The target was an HPr domain-containing protein from Actinomycetes.

Target sequence: MTHTYTHTVVVTDPVGLHARPIGQIVSLVKAEGVEVTLRRPGGPDVSAASALRLLAMKVKTGEEIAVVVEALDSETATRVALEIDSYINQG

Starting nanobody, numbered sequentially along the chain: QLQLVESGGGLVQAGGSLRLSCTASGSTKLMGWFRQGPGKEREFVAVILSGGGSTYYVDSVKGRFTISRDNAKNTLYLQMNSLKSEDTAVYYCAAISKGESPGAFYWGKGTRVTVSS

Predicted complex (target, then binder):
């Protein structure tokens, strides 16, 4: 059984969601081997394993997005979601 | 490595308040509190992220618990109000060291909180 944690992030970086935090996110997701998707309201789910697809989202400053992490245990799901938050805003 | 020292646990009646503290030995990108109740797995309670000060809480404690940090003292606090018997647990300070990626939680030894009815 897997655990899913959904974490809401408001993007405060004045450049929006850009290549540097995206690179950090992709590296983390691959190192942890967990399923992560980013979701904008009304938009499709985007895999956080693909830098290109994350860039194509063009998430802007002030937007609210969900970071959805599925992992084998809840501590890992929570930790990964919070680390992604930190990359997005304070990377 | 990063060391975390908690304090402030104790016995308190339901409806009461308690303030937990945690001092970190080094810089962190985030600090927070987890808890482990009798016969349960350790669960997330609250976190505060460095830099922006963003805070997040598990739903069951929203409006009752407040996480805060004194950056000058490198100390994390958890103000727990309106305590319920369900809040009885060992509370663990957790942190991720700044500059580590991927990070890992460093854990304190825990401080026991018992809420009597």
């Amino acid at each position: 059984m897997t655990h899913t944690y959904t974490h809401t992030v408001v993007v405060t970086d004045p450049v929006g969601l850009h290549a540097r935090p995206i690179g950090q996110i992709v590296s983390l997701v691959k190192a942890e081997g967990v399923e992560v998707t980013l979701r904008r309201p009304g938009g499709p789910d985007v895999s956080a394993a693909s830098a290109l697809r994350l860039l194509a989202m063009k998430v802007k400053t002030g937007e609210e997005i969900a970071v959805v992490v599925e992992a084998l245990d809840s501590e890992t799901a929570t930790r990964v979601a919070l680390e992604i938050d930190s990359y997005i805003n304070q990377g | 490595q990063l060391q975390l020292v908690e304090s402030g646990g104790g016995l308190v009646q339901a409806g009461g308040s308690l303030r937990l503290s945690c001092t970190a030995s080094g810089s962190t990108k985030l600090m927070g509190w987890f808890r482990q109740g009798p016969g349960k797995e350790r669960e997330f309670v609250a976190v505060i992220l460095s830099g922006g000060g963003s805070t997040y809480y598990v739903d069951s404690v929203k409006g009752r618990f407040t996480i805060s940090r004194d950056n000058a003292k490198n100390t994390l606090y958890l103000q727990m109000n309106s305590l319920k018997s369900e809040d009885t647990a060992v509370y663990y300070c957790a942190a991720i060291s700044k500059g580590e990626s991927p990070g890992a939680f460093y854990w304190g030894k825990g401080t026991r909180v018992t809420v009597s009815s």

All structures and effects on binding were computed, not measured.

## Candidate 1: S101T

S101T added a methyl group to a binder serine that hydrogen-bonded to target Y87. Predicted binding with S101T held about level, and the starting design remained the baseline. T101 only grazed Y87. Threonine kept a small side chain and a hydroxyl, which may explain why it was tolerated.

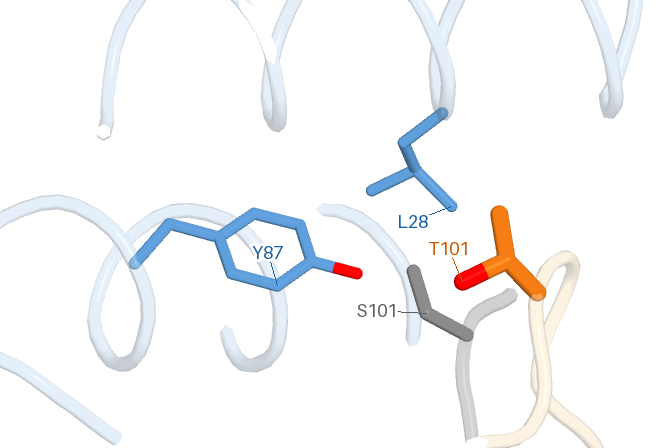
S101T beside target L28 and Y87, with the old side chain in gray, the new one in orange and target residues in blue. Only one of the repeated predictions is pictured each time, with dashes for its possible hydrogen bonds; some don't hold up in repeat predictions, and the text doesn't count them.

## Candidate 2: K29W/Y56L/G103Y

In the baseline, binder K29 formed a salt bridge with target E83, Y56 lay against target H7 and D85 and hydrogen-bonded to the latter, and the G103 backbone hydrogen-bonded to target R79 and E83. Note: K29W/Y56L/G103Y was expected to weaken the complex greatly, and it was dropped. The binder could not be placed reliably. Losing a charge, losing the tyrosine or crowding the glycine site could each have contributed.

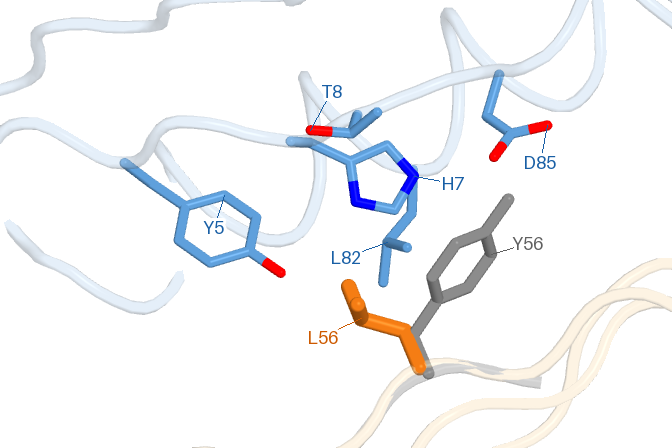
Y56L overlaid on the baseline pose, with target Y5, H7, T8, L82 and D85.

## Candidate 3: S50H/Y56D/P102K

Binder S50 had no lasting contact, Y56 engaged target H7 and D85, and P102 rested on target A31. As far as predicted binding went, S50H/Y56D/P102K was highly detrimental, and the baseline stood. No dependable binding mode emerged. An aspartate at 56 might have repelled target D85, though its effect could not be separated from the other two.

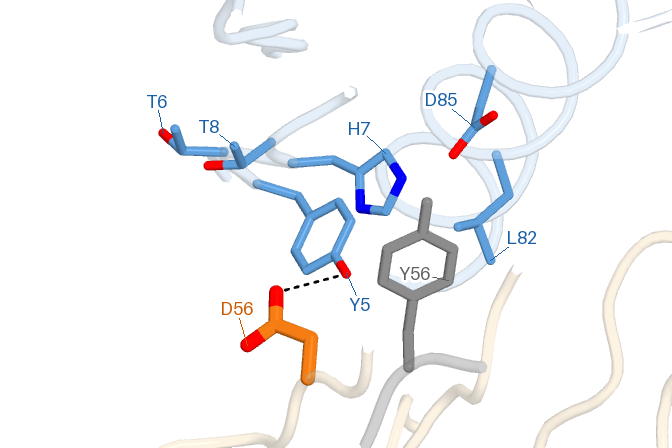
Y56D near target Y5, T6, H7, T8, L82 and D85.

## Candidate 4: Y56I/G103I/F105M

These mutations replaced the binder's tyrosine on target H7 and D85, its glycine bonded to target R79 and E83, and its phenylalanine against R79. Modelled binding with Y56I/G103I/F105M worsened sharply, so none was kept. The new contacts were uncertain. Two aromatic faces were gone, and a branched side chain at 103 may have hindered the backbone's close approach.

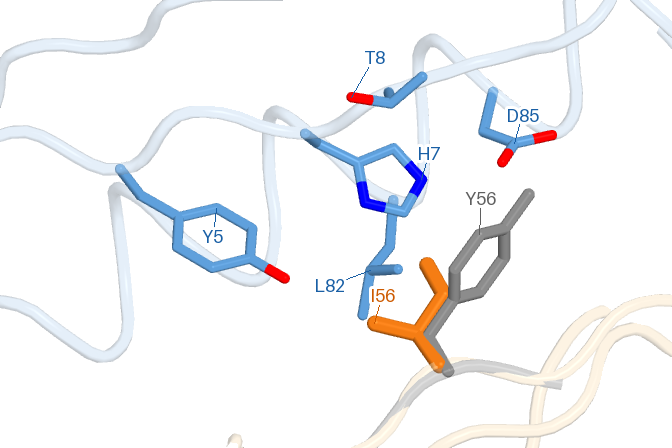
Y56I superimposed on the baseline pose, among target Y5, H7, T8, L82 and D85.

## Candidate 5: V47I/S101K/G103S

Binder V47 sat against target L82, S101 hydrogen-bonded to target Y87, and G103 met target R79 and E83 through its backbone. Note: V47I/S101K/G103S was expected to weaken the complex, and the baseline was retained. The model did not settle on a trustworthy arrangement. All three side chains grew, so crowding was plausible, but no single mutation could be blamed.

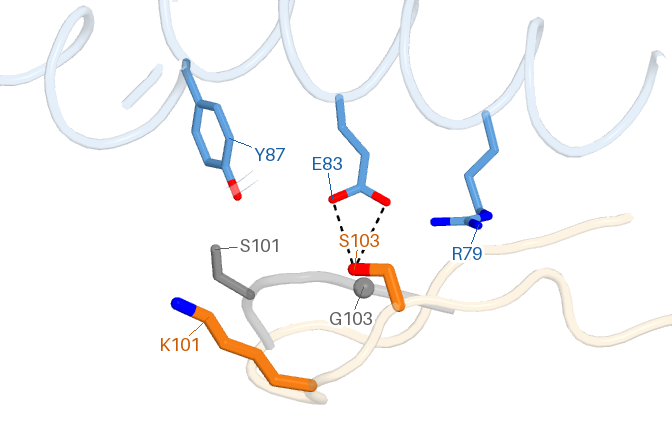
G103S and S101K with target R79, E83 and Y87.

## Candidate 6: S101L

S101L put leucine in place of the binder serine that hydrogen-bonded to target Y87. For binding the target, it was predicted to be strongly detrimental, and it was discarded. The position of L101 could not be established. Since threonine had been tolerated, the likely problem was leucine's greater bulk, its lack of a hydroxyl, or both.

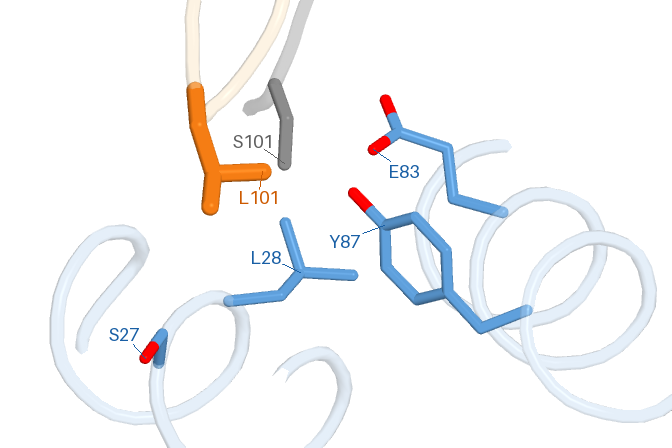
S101L with target S27, L28, E83 and Y87.

## Candidate 7: V47M/S101V/P102N

Binder V47 touched target L82, S101 bonded to target Y87, and P102 leaned on target A31. Computed binding with V47M/S101V/P102N worsened greatly, leaving the baseline in place. There was no reliable geometry to inspect. Valine resembles threonine without the hydroxyl, and removing proline can loosen a loop, but the longer side chain at 47 could equally have been responsible.

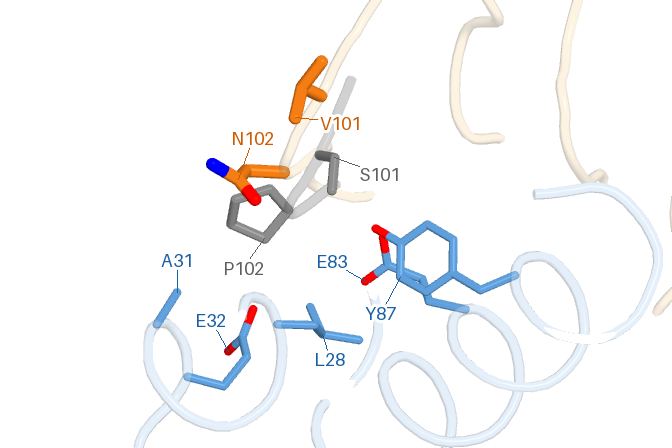
P102N and S101V laid over the baseline pose, with target L28, A31, E32, E83 and Y87.

## Candidate 8: L49I

L49I moved the branch point of a binder side chain that rested against target D85 and S86. Note: L49I was expected to strengthen the complex, and this candidate became the baseline.

I49 kept the same partners. Elsewhere, binder K29 gained a hydrogen bond to target Y87, and binder F105 reached target E75. Branching nearer the backbone may have subtly changed how the nanobody sat along this target helix.

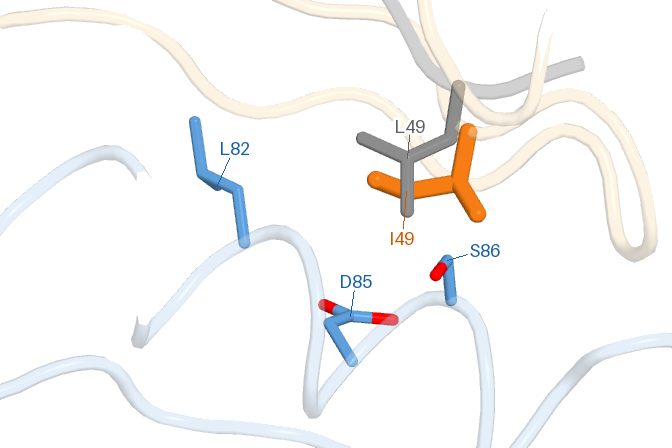
L49I beside target L82, D85 and S86.

## Candidate 9: K29R/G52S/S101T

Binder K29 made a salt bridge to target E83 and a hydrogen bond to target Y87, G52 brushed target N89, and S101 also bonded to Y87. As far as modelled binding went, K29R/G52S/S101T was beneficial, and all three mutations were carried forward.

R29 lay along target S86 and Y87 without the salt bridge, S52 still only brushed N89, and T101 kept the bond to Y87. S101T alone had been neutral earlier, which hinted at the other two mutations. Arginine's broad guanidinium group may have suited the tyrosine surface, but it was not tested alone.

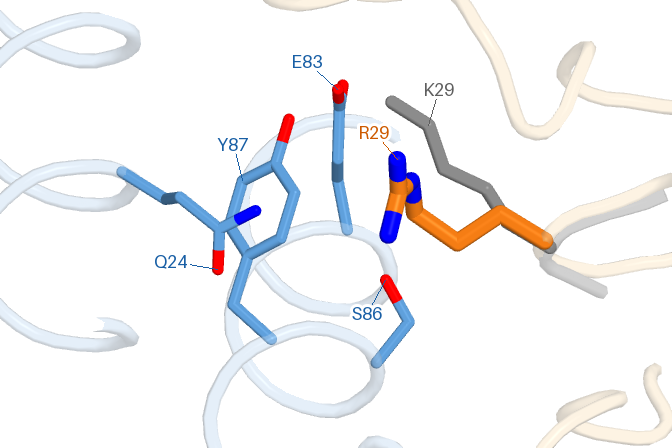
K29R with target Q24, E83, S86 and Y87.

## Candidate 10: S52N

S52N lengthened a binder residue that scarcely reached target N89. Predicted binding with S52N improved greatly, making this the new baseline.

N52 hydrogen-bonded to target T12 and settled against N89, both loop residues. The amide probably supplied the reach and polar groups to engage both. Binder F34 also gained contact with target E75 and T78, while binder R29 left target S86 and came near the similarly charged target R20, a possible cost that was apparently outweighed.

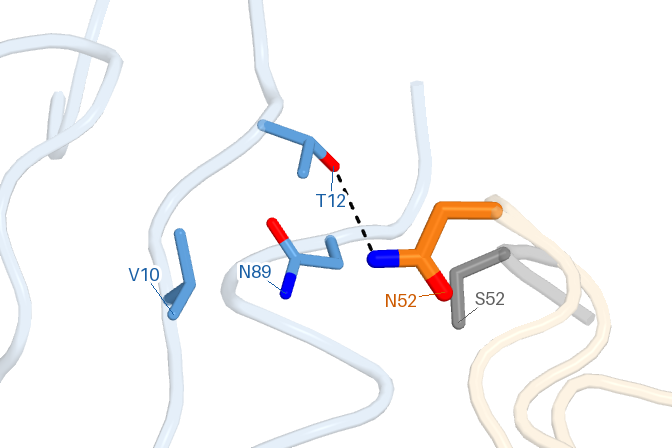
S52N near target V10, T12 and N89.

## Candidate 11: V47Y/N52Y/Y56L

Binder V47 met target L82, N52 bridged target T12 and N89, and Y56 held target H7 and D85. Note: V47Y/N52Y/Y56L was expected to weaken the complex substantially, and it was not adopted.

Y47 still touched L82 and Y52 still touched N89, but the T12 hydrogen bond disappeared, and L56 made no consistent contact. Binder R29 shifted from target R20 to S86 and lost a hydrogen bond to target Q90, while binder R42 lost its packing against target E75. The missing polar anchors offered a likely explanation, with each mutation's share unresolved.

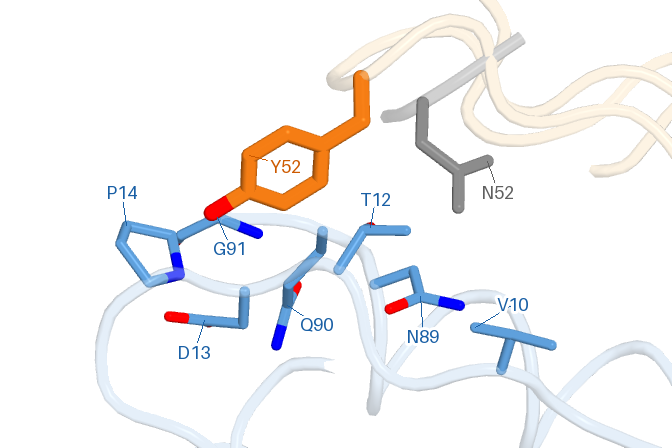
N52Y with target V10, T12, D13, P14, N89, Q90 and G91.

## Candidate 12: I96L

I96L reshaped the binder side chain lying against target E83. As far as binding the target went, it was predicted to be roughly neutral, so the baseline kept I96. L96 stayed on E83, binder T101 reached target Q24, and the binder's G103 backbone gained a hydrogen bond to target Y87. These additions brought no clear benefit, and the site appeared to accept either isomer.

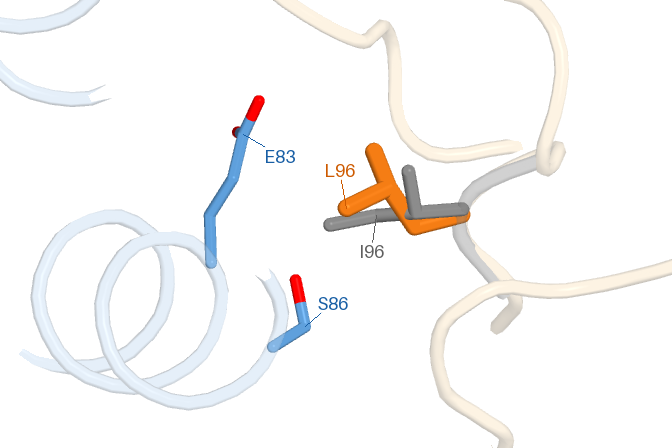
I96L beside target E83 and S86.

## Candidate 13: N52L/P102M/F105D

Binder N52 linked target T12 and N89, P102 now rested on target S27 and L28, and F105 lay against target R79. Computed binding with N52L/P102M/F105D worsened severely, and the set was rejected. The complex was too uncertain to assign contacts. Leucine could not reproduce the amide's hydrogen bonding, and methionine lacked proline's rigidity. Any attraction between D105 and R79 seemed insufficient to offset the combined changes.

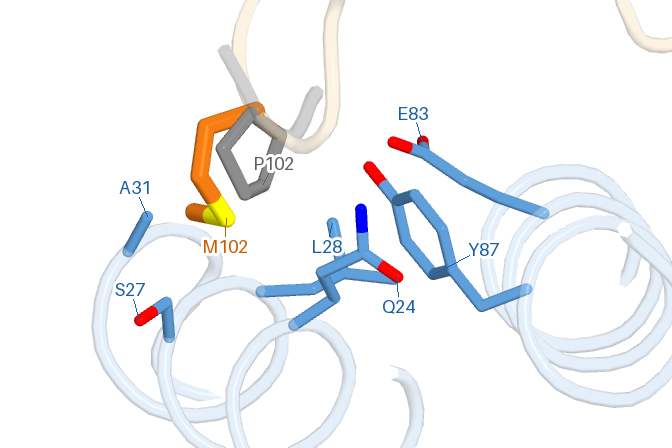
P102M overlaid on the baseline pose, with target Q24, S27, L28, A31, E83 and Y87.

## Candidate 14: I96L/G99S/A104P

Binder I96 sat on target E83, A104 just skimmed that residue, and G99 had no persistent partner. Note: I96L/G99S/A104P was expected to strengthen the complex, and all three entered the baseline.

L96 remained on E83, while neither S99 nor P104 made steady contact. Binder T101 gained packing against target Y87, and binder P102 lost target S27. The contacts did not readily explain the gain. Because I96L alone was neutral, G99S or A104P was probably involved, perhaps by restricting the loop's flexibility.

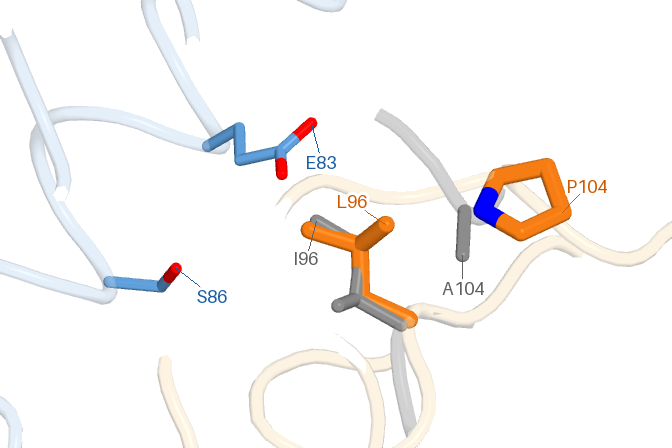
I96L and A104P with target E83 and S86.

## Candidate 15: I49L/N52S/P102L

Binder I49 contacted target D85 and S86, N52 engaged target T12 and N89, and P102 touched target L28. In terms of predicted binding, I49L/N52S/P102L was very detrimental, and the baseline was unchanged. No convincing placement was found. Two mutations reversed changes that had each been favorable alone, which could account for the decline without revealing the effect of P102L.

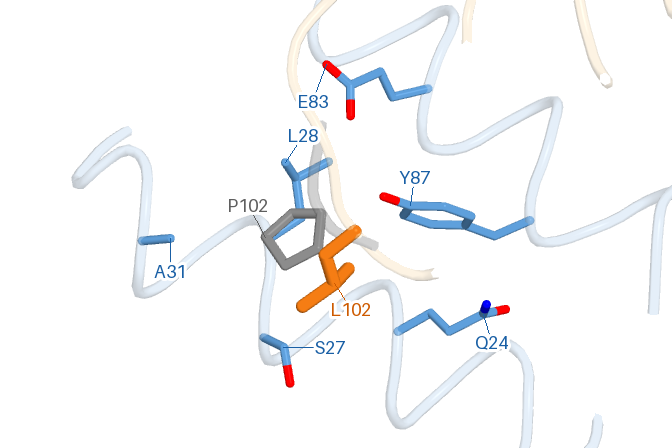
P102L among target Q24, S27, L28, A31, E83 and Y87.

## Candidate 16: R29K/V47T/L96I

Binder R29 lay on target Y87, hydrogen-bonded to target Q90 and sat near target R20, while V47 and L96 touched target L82 and E83, respectively. Modelled binding with R29K/V47T/L96I worsened greatly, and the mutations were set aside.

K29 kept only Y87, and T47 and I96 retained their partners. Binder F34 and W107 both lost target R79, although binder L30, T101 and G103 gained contacts with target S86, Q24 and Y87, respectively. Losing the Q90 bond and placing a hydroxyl against hydrophobic L82 were both plausible costs.

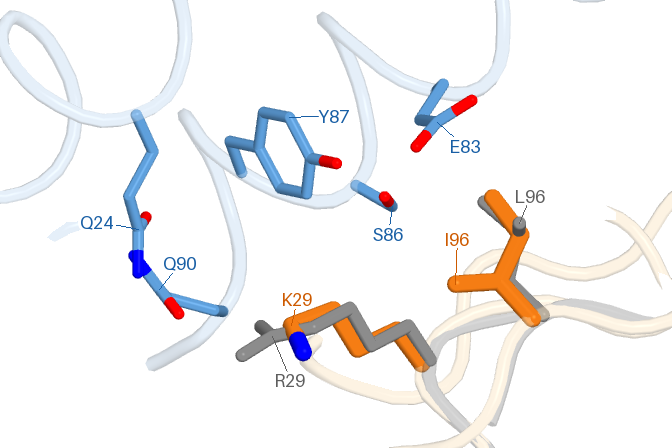
R29K and L96I with target Q24, E83, S86, Y87 and Q90.

## Final design and target preferences

Candidate 14 was the best design overall and was predicted to bind far better than the start. It carried K29R/L49I/G52N/I96L/G99S/S101T/A104P, and its interface was modelled with confidence.

Final sequence: QLQLVESGGGLVQAGGSLRLSCTASGSTRLMGWFRQGPGKEREFVAVIISGNGSTYYVDSVKGRFTISRDNAKNTLYLQMNSLKSEDTAVYYCAALSKSETPGPFYWGKGTRVTVSS

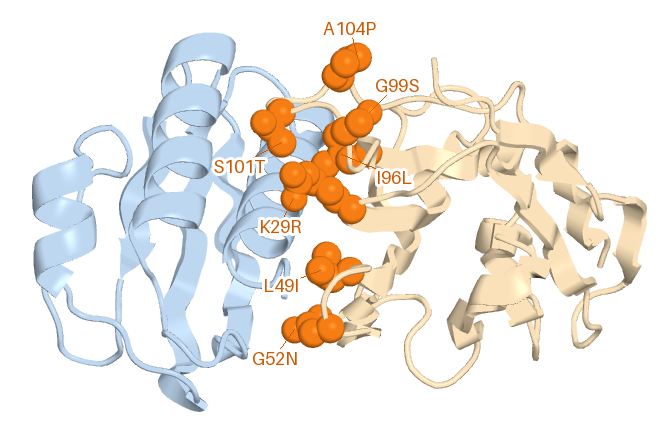
The final complex, with the target in pale blue, the binder in pale orange and side chains that differ from the start as orange spheres.

The predictions favored a binder that covered the target helix from E75 to Y87 with mostly nonpolar side chains. Binder L30, F44 and V47 surrounded target L82. The aromatic F34, F105 and W107 together covered target E75, T78 and R79, while binder R42 formed a salt bridge with E75.

The clearest preferences in the binder were isoleucine over leucine at 49, against target D85 and S86, and asparagine over serine at 52, reaching target T12 and N89. Position 101, beside target Y87, accepted serine or threonine, and position 96 took either leucine or isoleucine. Evidence from combined mutations also supported arginine at 29, valine at 47, tyrosine at 56 against target H7 and D85, and a loop containing S99, P102, G103 and P104.

The predictions argued most directly against leucine at 101. More tentatively, they disfavored replacing Y56, adding a side chain at 103, removing P102 or F105, and exchanging the amide at 52 for a bulky hydrophobic group.